# Substitutions in a minibinder against an Actinomycetes toxin

The site on this Actinomycetes toxin posed a problem of mixed chemistry. Aliphatic side chains from a helix, a strand and neighbouring loops formed a nonpolar patch, with hydroxyl groups and charges of both signs close by. A binder had to displace water from the patch while leaving the polar groups either solvated or paired.

Target sequence, which may be one domain of the toxin: MPIITMTQDVPAPQEKVWATLSDTSTFEKWHALHAGWEEMPPSELEVGSTMVEKIKIASITDTIEFRVEALRPPRELVLVGSGSTGSKIRLKMQCDGRGSGSTVTLDLEVTSPLLFGVVGKALQGTFKKKLTATLDGLAAYLEAN

Starting minibinder, 63 residues: MVQRHRHGPLFLIIIPFKPGKTRYFLFDIPDEDDDDGIRALQKDAPSSERDRVIAEYERVARQ

Computed backbone of the complex, before any changes:
Amino acid sequence: MPIITMTQDVPAPQEKVWATLSDTSTFEKWHALHAGWEEMPPSELEVGSTMVEKIKIASITDTIEFRVEALRPPRELVLVGSGSTGSKIRLKMQCDGRGSGSTVTLDLEVTSPLLFGVVGKALQGTFKKKLTATLDGLAAYLEAN
Amino acid sequence: MVQRHRHGPLFLIIIPFKPGKTRYFLFDIPDEDDDDGIRALQKDAPSSERDRVIAEYERVARQ
């Protein structure tokens, strides 16, 4: 699957956006792929921090062991993970201050035995919808909190 | 070994999961319905049951 990149402006200053992106306890409120924690990370992340997250797309779930690959406060968090059936996920989350708001960029890279042919194209479309929903959810969460 | 079976809009994907356990994915991918996305079912079962699971899939797919 090609890398999916989504960018959206959100109505909050960079520090507030970063506090949310880096606070994994908030993921259930805005992260559209998030389906729960089997093992939460430490409250303060560092490179090498691990976590075990349930990810759901359509009716498909997998449990992903993630590790923090890169952490550059207040602007970048990179998570890399492996699933139970050969899936690999890399999620990069960036935020940059712009005026009184911020621009948030998500890069999603997924490899999986399911990502082939017609099934792969359908899943790619669903991943794009989930990233859009995630950025919309993030913006809504930041407006309310 | 990953196996893939197709009958019309139904796709069965079979993936080794753990020793003795196999994960099955059944996708129903309509030709032109991007709004609803894909429909999928996920099931784990003993690897010894693979022929039975494939036979059940083929029976359902002919309906």

All structures and effects on binding described here were computed, not measured.

In the starting model, binder strand residues F11, I13, I15, F25 and F27 covered a surface centred on target I60, L114 and V119, and binder R23 paired with target D62. Each candidate was made from, and compared with, the reference, meaning the best design up to that point. Substitutions always refer to the binder.

## R23N+F25W+F27L

The predicted verdict on R23N+F25W+F27L was strongly destabilizing for binding. Binder R23 had formed a salt bridge with target D62, while both phenylalanines had rested on target I60 and L114. The candidate could not be placed reliably on the target. Charge loss and a reshaped aromatic surface were both plausible causes, and the starting design remained the reference.

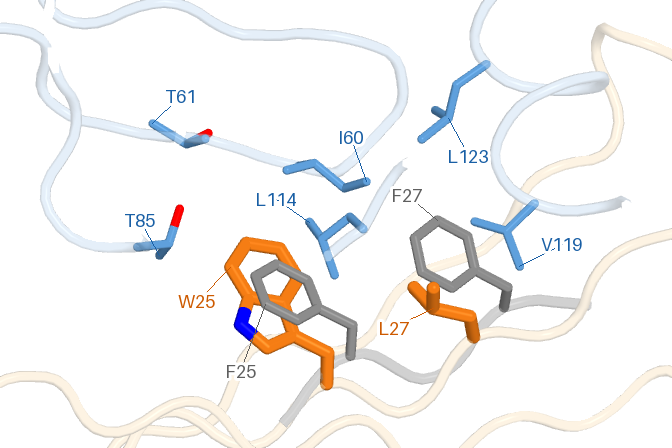
F27L and F25W near target I60, L114, V119 and L123, with old side chains in gray, new ones in orange and target residues in blue. In every panel, a dashed line is a polar contact in that particular model; the description keeps to bonds found in a majority of the models.

## R4I+I13V+I38L

R4I+I13V+I38L was evaluated for its effect on binding, and the computed call was highly unfavorable. Binder R4 had hydrogen-bonded to the backbone of target P113, binder I13 had touched target L114, F116 and V119, and binder I38 had met target A122 and L123. No dependable complex emerged. An isoleucine side chain cannot donate arginine's hydrogen bond, but the two subtler changes may also have mattered.

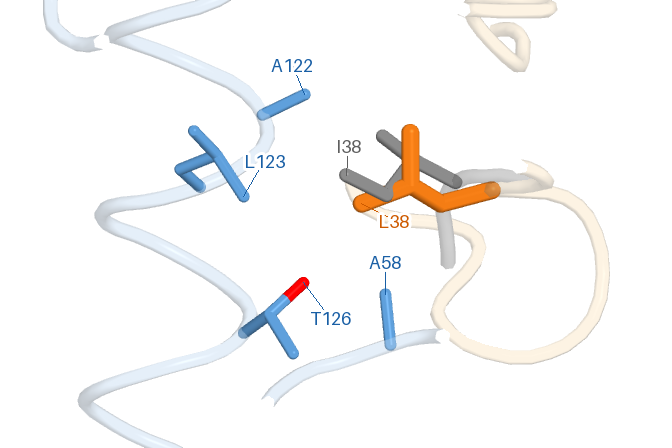
I38L beside target A58, A122, L123 and T126.

## G37A

G37A was expected to weaken binding severely. Binder G37, in a loop, had only grazed target K129, and the alanine variant had no well-defined binding mode. So slight a contact did not explain the loss. Glycine may have allowed a backbone turn or a close approach that an added methyl group hindered.

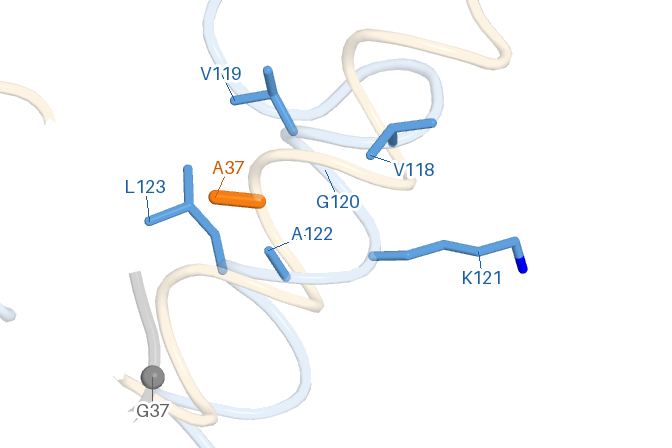
G37A overlaid on the reference pose, with target residues V118 through L123.

## Y24F+D35S

With Y24F+D35S, predicted binding went up. Binder position 24 made no lasting target contact in either form. In the loop, binder D35 had merely brushed target K129, whereas S35 hydrogen-bonded to it and settled against target G125 and T126. Binder E32 also gained contact with target V118 and a salt bridge to target K121.

The small serine probably let the loop sit closer to the target helix, although it was not tested apart from Y24F. This candidate became the reference.

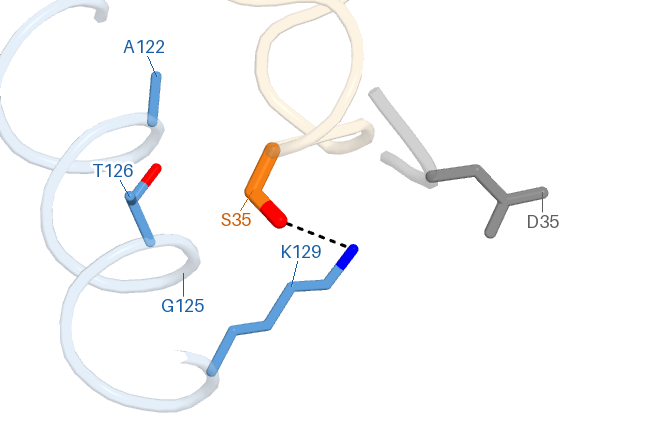
D35S near target A122, G125, T126 and K129, with the old binder overlaid on the new pose.

## I29Y

I29Y greatly weakened modelled binding. Binder I29 had reached from the loop to target V118, V119 and A122, and tyrosine failed to keep V119. Other contacts also disappeared: binder I13 with target V119, binder F27 with target L123, and binder E32 with target V118. The long, flat side chain seemed to fit this aliphatic surface poorly and to disturb its neighbours.

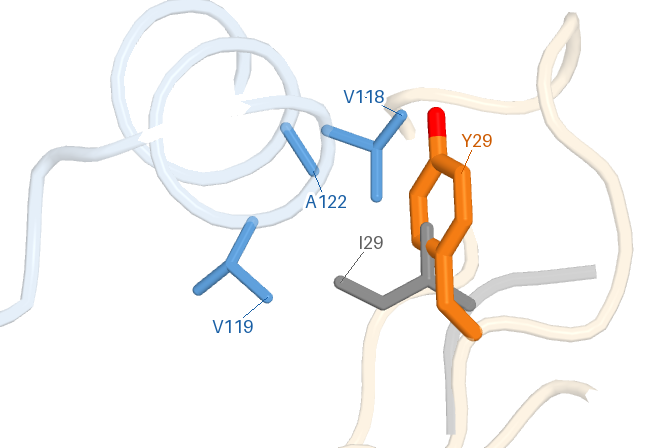
I29Y against target V118, V119 and A122.

## D36E

For D36E, the computed verdict was strongly destabilizing. In the reference, binder loop residue D36 formed a salt bridge with target K129, but the glutamate variant gave no trustworthy pose. Because the charge was unchanged, the extra methylene was the likely problem, either for the geometry of the ion pair or for the shape of the loop.

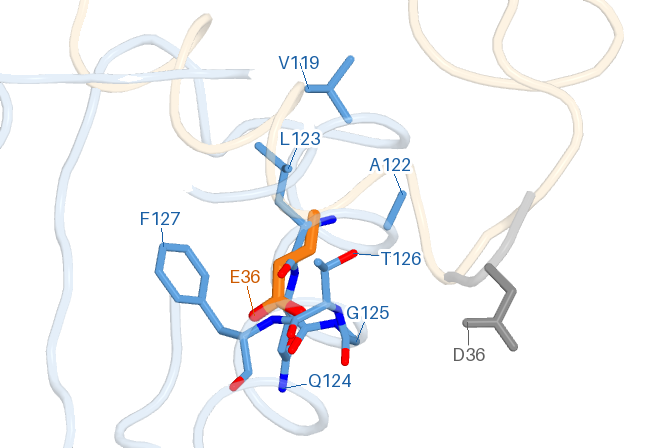
D36E overlaid on the reference pose, near target A122, L123, G125 and T126.

## R23E+D36E

The predicted call on R23E+D36E was highly unfavorable for binding. Binder R23 had paired with target D62 and hydrogen-bonded to target S84, while binder D36 had paired with target K129. The candidate's placement was uncertain. A glutamate facing target D62 could be repelled, but D36E alone had already caused a large loss, so the cost of the charge reversal remained unknown.

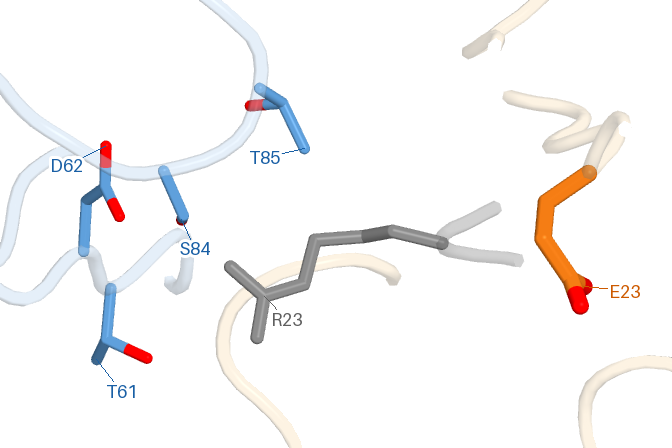
R23E overlaid on the reference pose, beside target T61, D62, S84 and T85.

## D33N

D33N was expected to improve binding. This binder loop position exchanged a salt bridge with target K121 for a hydrogen bond to the same lysine, and binder I13 lost touch with target F116. The contacts alone did not account for a gain. Possibly the neutral amide eased repulsion within a very acidic loop, or cost less to desolvate. D33N joined Y24F+D35S in the reference.

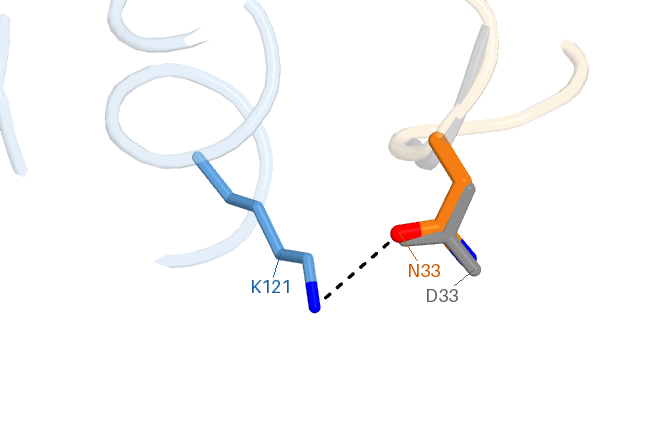
D33N beside target K121.

## I13G+F17Y+I29G

With I13G+F17Y+I29G, computed binding went down sharply. Binder I13 had covered target L114 and V119, binder F17 had lain on target S84 and T85, and binder I29 had met target V118, V119 and A122. No reliable arrangement was found for the candidate. The glycines presumably removed nonpolar surface and loosened the backbone, though their effects could not be separated from that of the tyrosine.

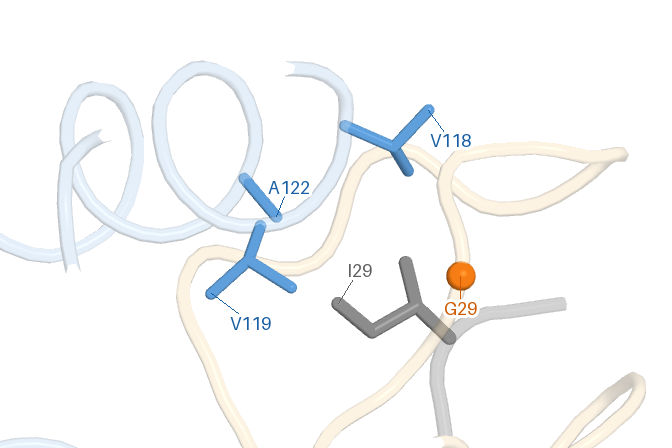
I29G overlaid on the reference pose, with target V118, V119 and A122.

## F25Y+S35D+K43F

F25Y+S35D+K43F severely weakened predicted binding. Binder F25 had sat on target I60 and L114, binder S35 had hydrogen-bonded to target K129, and binder K43 had lacked a steady partner. The new complex was too uncertain to interpret. A hydroxyl pressed into the nonpolar patch, or a charge returned to the acidic loop, could each have contributed.

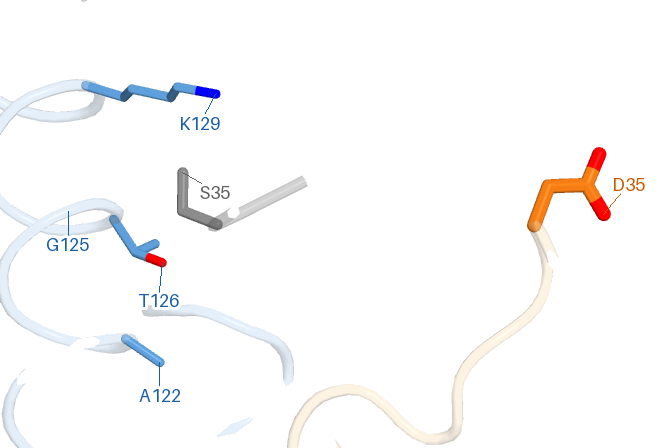
S35D overlaid on the reference pose, near target A122, G125, T126 and K129.

## T22S+D28H+E49D

The modelled verdict on T22S+D28H+E49D was stabilizing for binding. Binder positions 22 and 28 lay in the third strand and position 49 in the helix, and none engaged the target consistently before or after. Elsewhere, binder I38 lost contact with target A122, so the contacts did not explain the improvement. An indirect effect on the fold or overall charge was possible. All three substitutions were carried into the reference.

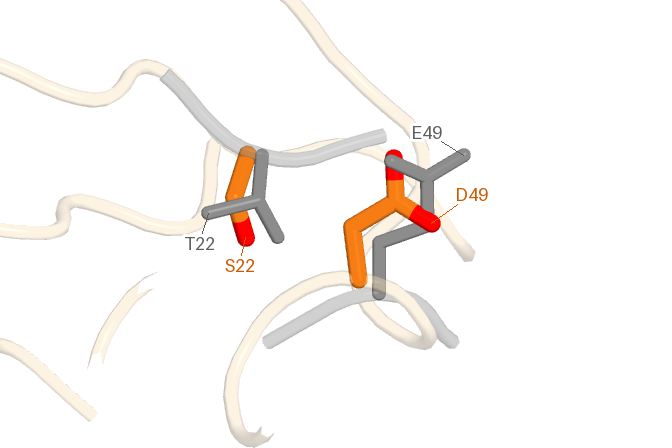
T22S and E49D, with no target residue close enough to be drawn.

## S35D+R39E+A40V

S35D+R39E+A40V was assessed for binding, and the predicted call was unfavorable. Binder D35 formed a salt bridge with target K129 but gave up serine's contact with target T126. Binder V40 reached target S59 as well as I60, and binder position 39 stayed out of the interface.

Although binder I38 regained target A122, binder E32 stopped packing against target K121 and binder N33 lost its hydrogen bond to that lysine. The new contacts apparently did not repay the disturbance to the loop, and the candidate was not kept.

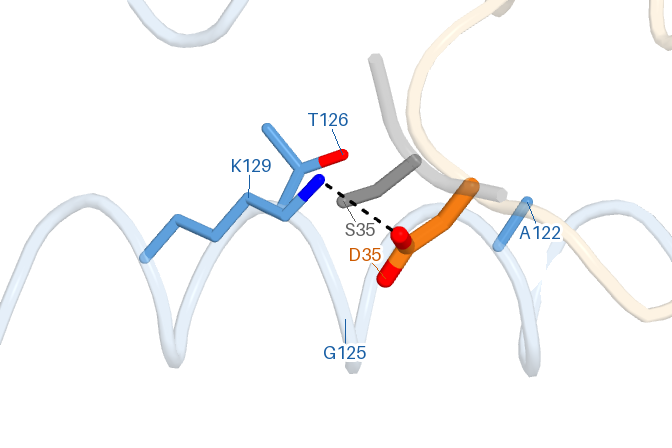
S35D beside target A122, G125, T126 and K129.

## R23Q+E32D

R23Q+E32D was expected to weaken binding. Binder Q23 hydrogen-bonded to target T85 but lacked arginine's links to target D62 and S84. The shorter binder D32 still touched target V118 but no longer reached target K121, and binder S35 slipped off target T126. Each substitution removed a salt bridge, so either could have been responsible.

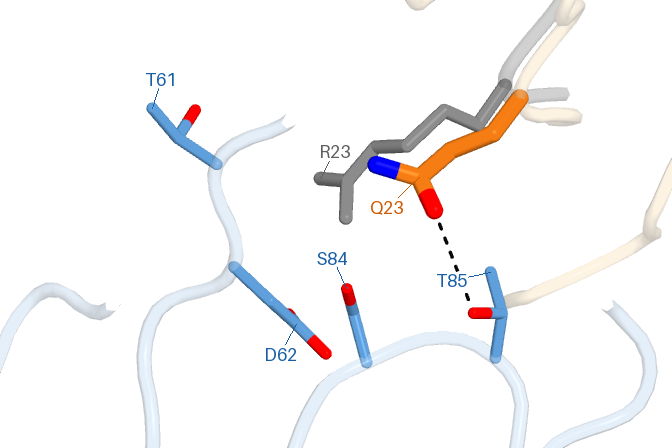
R23Q beside target T61, D62, S84 and T85.

## H5Y

With H5Y, predicted binding stayed about where it was. Neither histidine nor tyrosine at this position in the binder's first strand had a persistent target partner, which probably explained the tolerance. The reference kept H5.

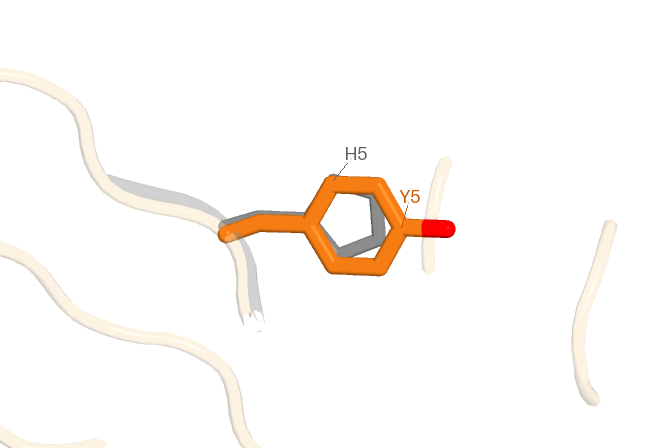
H5Y, with no target residue near enough to appear.

## H5Y+L10H+Y57W

H5Y+L10H+Y57W had essentially no effect on computed binding. These binder positions, in the first strand, second strand and helix, stayed clear of steady target contact. Their changes in size and polarity evidently mattered little to the interface, and none was retained.

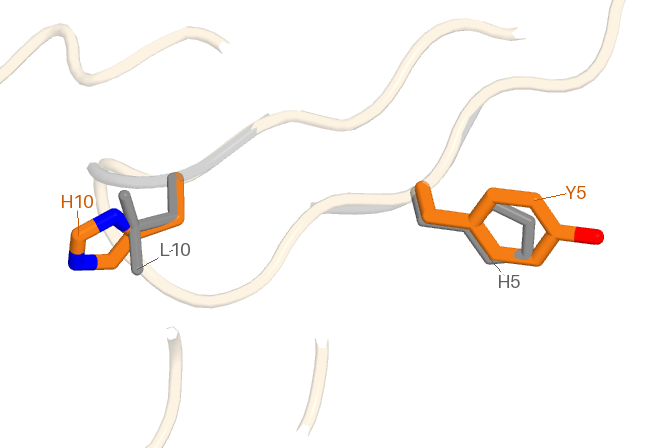
H5Y and L10H, with no target residue in drawing range.

## F11M+E32R

For F11M+E32R, the predicted verdict was strongly destabilizing. Binder F11 had spanned target V118 and V119, whereas methionine held only V119. Binder R32 lost glutamate's contacts, including the salt bridge to target K121. Binder N33 also released that lysine, and target A122 was met by binder I38 instead of I29. Repulsion between arginine and lysine may have shifted the loop, with the missing aromatic ring a possible further cost.

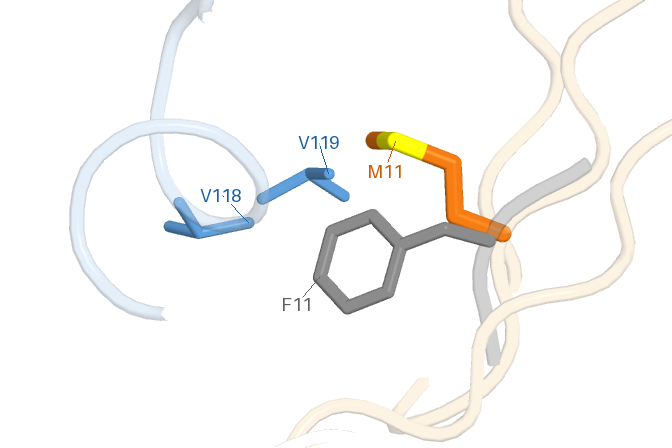
F11M against target V118 and V119.

## K43F+S47A

The computed call on K43F+S47A was neutral for binding. Binder position 43, in the fourth strand, and position 47, in the helix, had no regular target contacts in either design. Binder I38 picked up target A122 while binder I29 let go of target V118, changes that may have offset each other. The reference was unchanged.

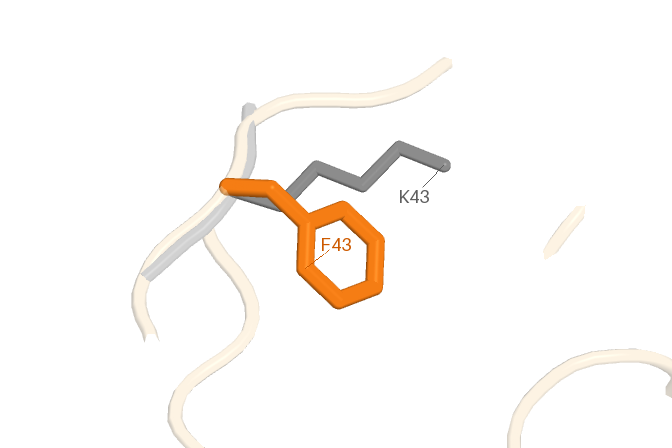
K43F, with no target residue close enough to be shown.

## R23Y

R23Y was expected to weaken binding. Tyrosine preserved the hydrogen bond to target S84 and lay against target S84 and T85, but it could not form the salt bridge to target D62. Binder F17 also lost its contacts with target S84 and T85. This single substitution suggested that arginine was useful both for its charge and for leaving room for the neighbouring ring.

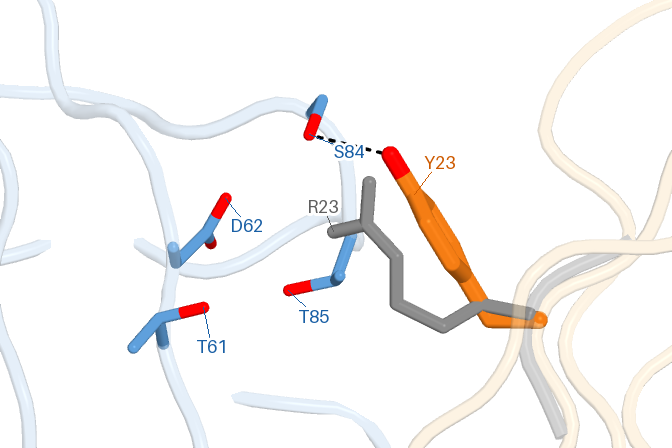
R23Y beside target T61, D62, S84 and T85.

## K43F

With K43F alone, modelled binding stayed roughly level. The phenylalanine, like the lysine, found no steady target partner. As with K43F+S47A, binder I38 gained target A122 and binder I29 lost target V118, and the substitution was not kept. Its neutrality here suggested that the earlier loss with F25Y+S35D+K43F arose from one or both of the other substitutions.

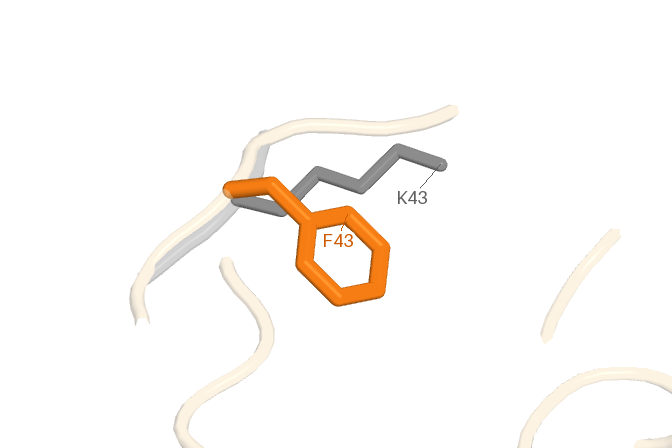
K43F, with no target residue near enough to be drawn.

## The resulting design

The best design carried T22S+Y24F+D28H+D33N+D35S+E49D. It was predicted to bind far better than the starting design, and its interface was modelled with confidence.

Final sequence: MVQRHRHGPLFLIIIPFKPGKSRFFLFHIPDENDSDGIRALQKDAPSSDRDRVIAEYERVARQ

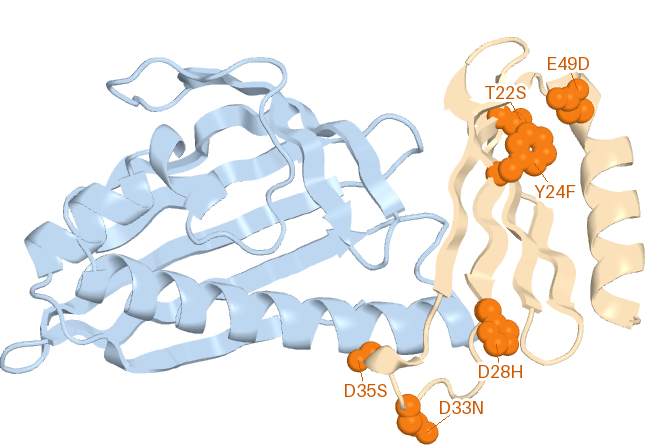
The whole final complex, with the target in pale blue, the binder in pale orange and side chains that differ from the start as orange spheres.

## What this target wanted from a binder

The predictions favored a nonpolar centre in which binder F11, I13, I15, F25, F27, I29 and I38 covered target I60, L114, V118, V119 and L123. Every candidate that altered this set fared far worse, although only I29Y isolated a position, showing a preference there for branched isoleucine over tyrosine.

Around that centre, the models favored polar side chains of the proper reach: binder R23 for target D62 and S84, binder E32 for target K121, and the shorter binder D36 for target K129. Binder R4 and Q42 added hydrogen bonds to the target backbone at P113 and T61. In the acidic binder loop, neutral N33 was preferred to aspartate, and small, neutral S35 probably was too, so an available salt bridge was not always the better choice.

The predictions argued against enlarging binder G37, lengthening D36, replacing R23 or putting tyrosine at position 29. Less directly, they also disfavored shortening binder E32, reversing its charge or trimming the nonpolar centre. Binder positions 5, 10, 43, 47 and 57 tolerated the substitutions tried but offered no predicted gain.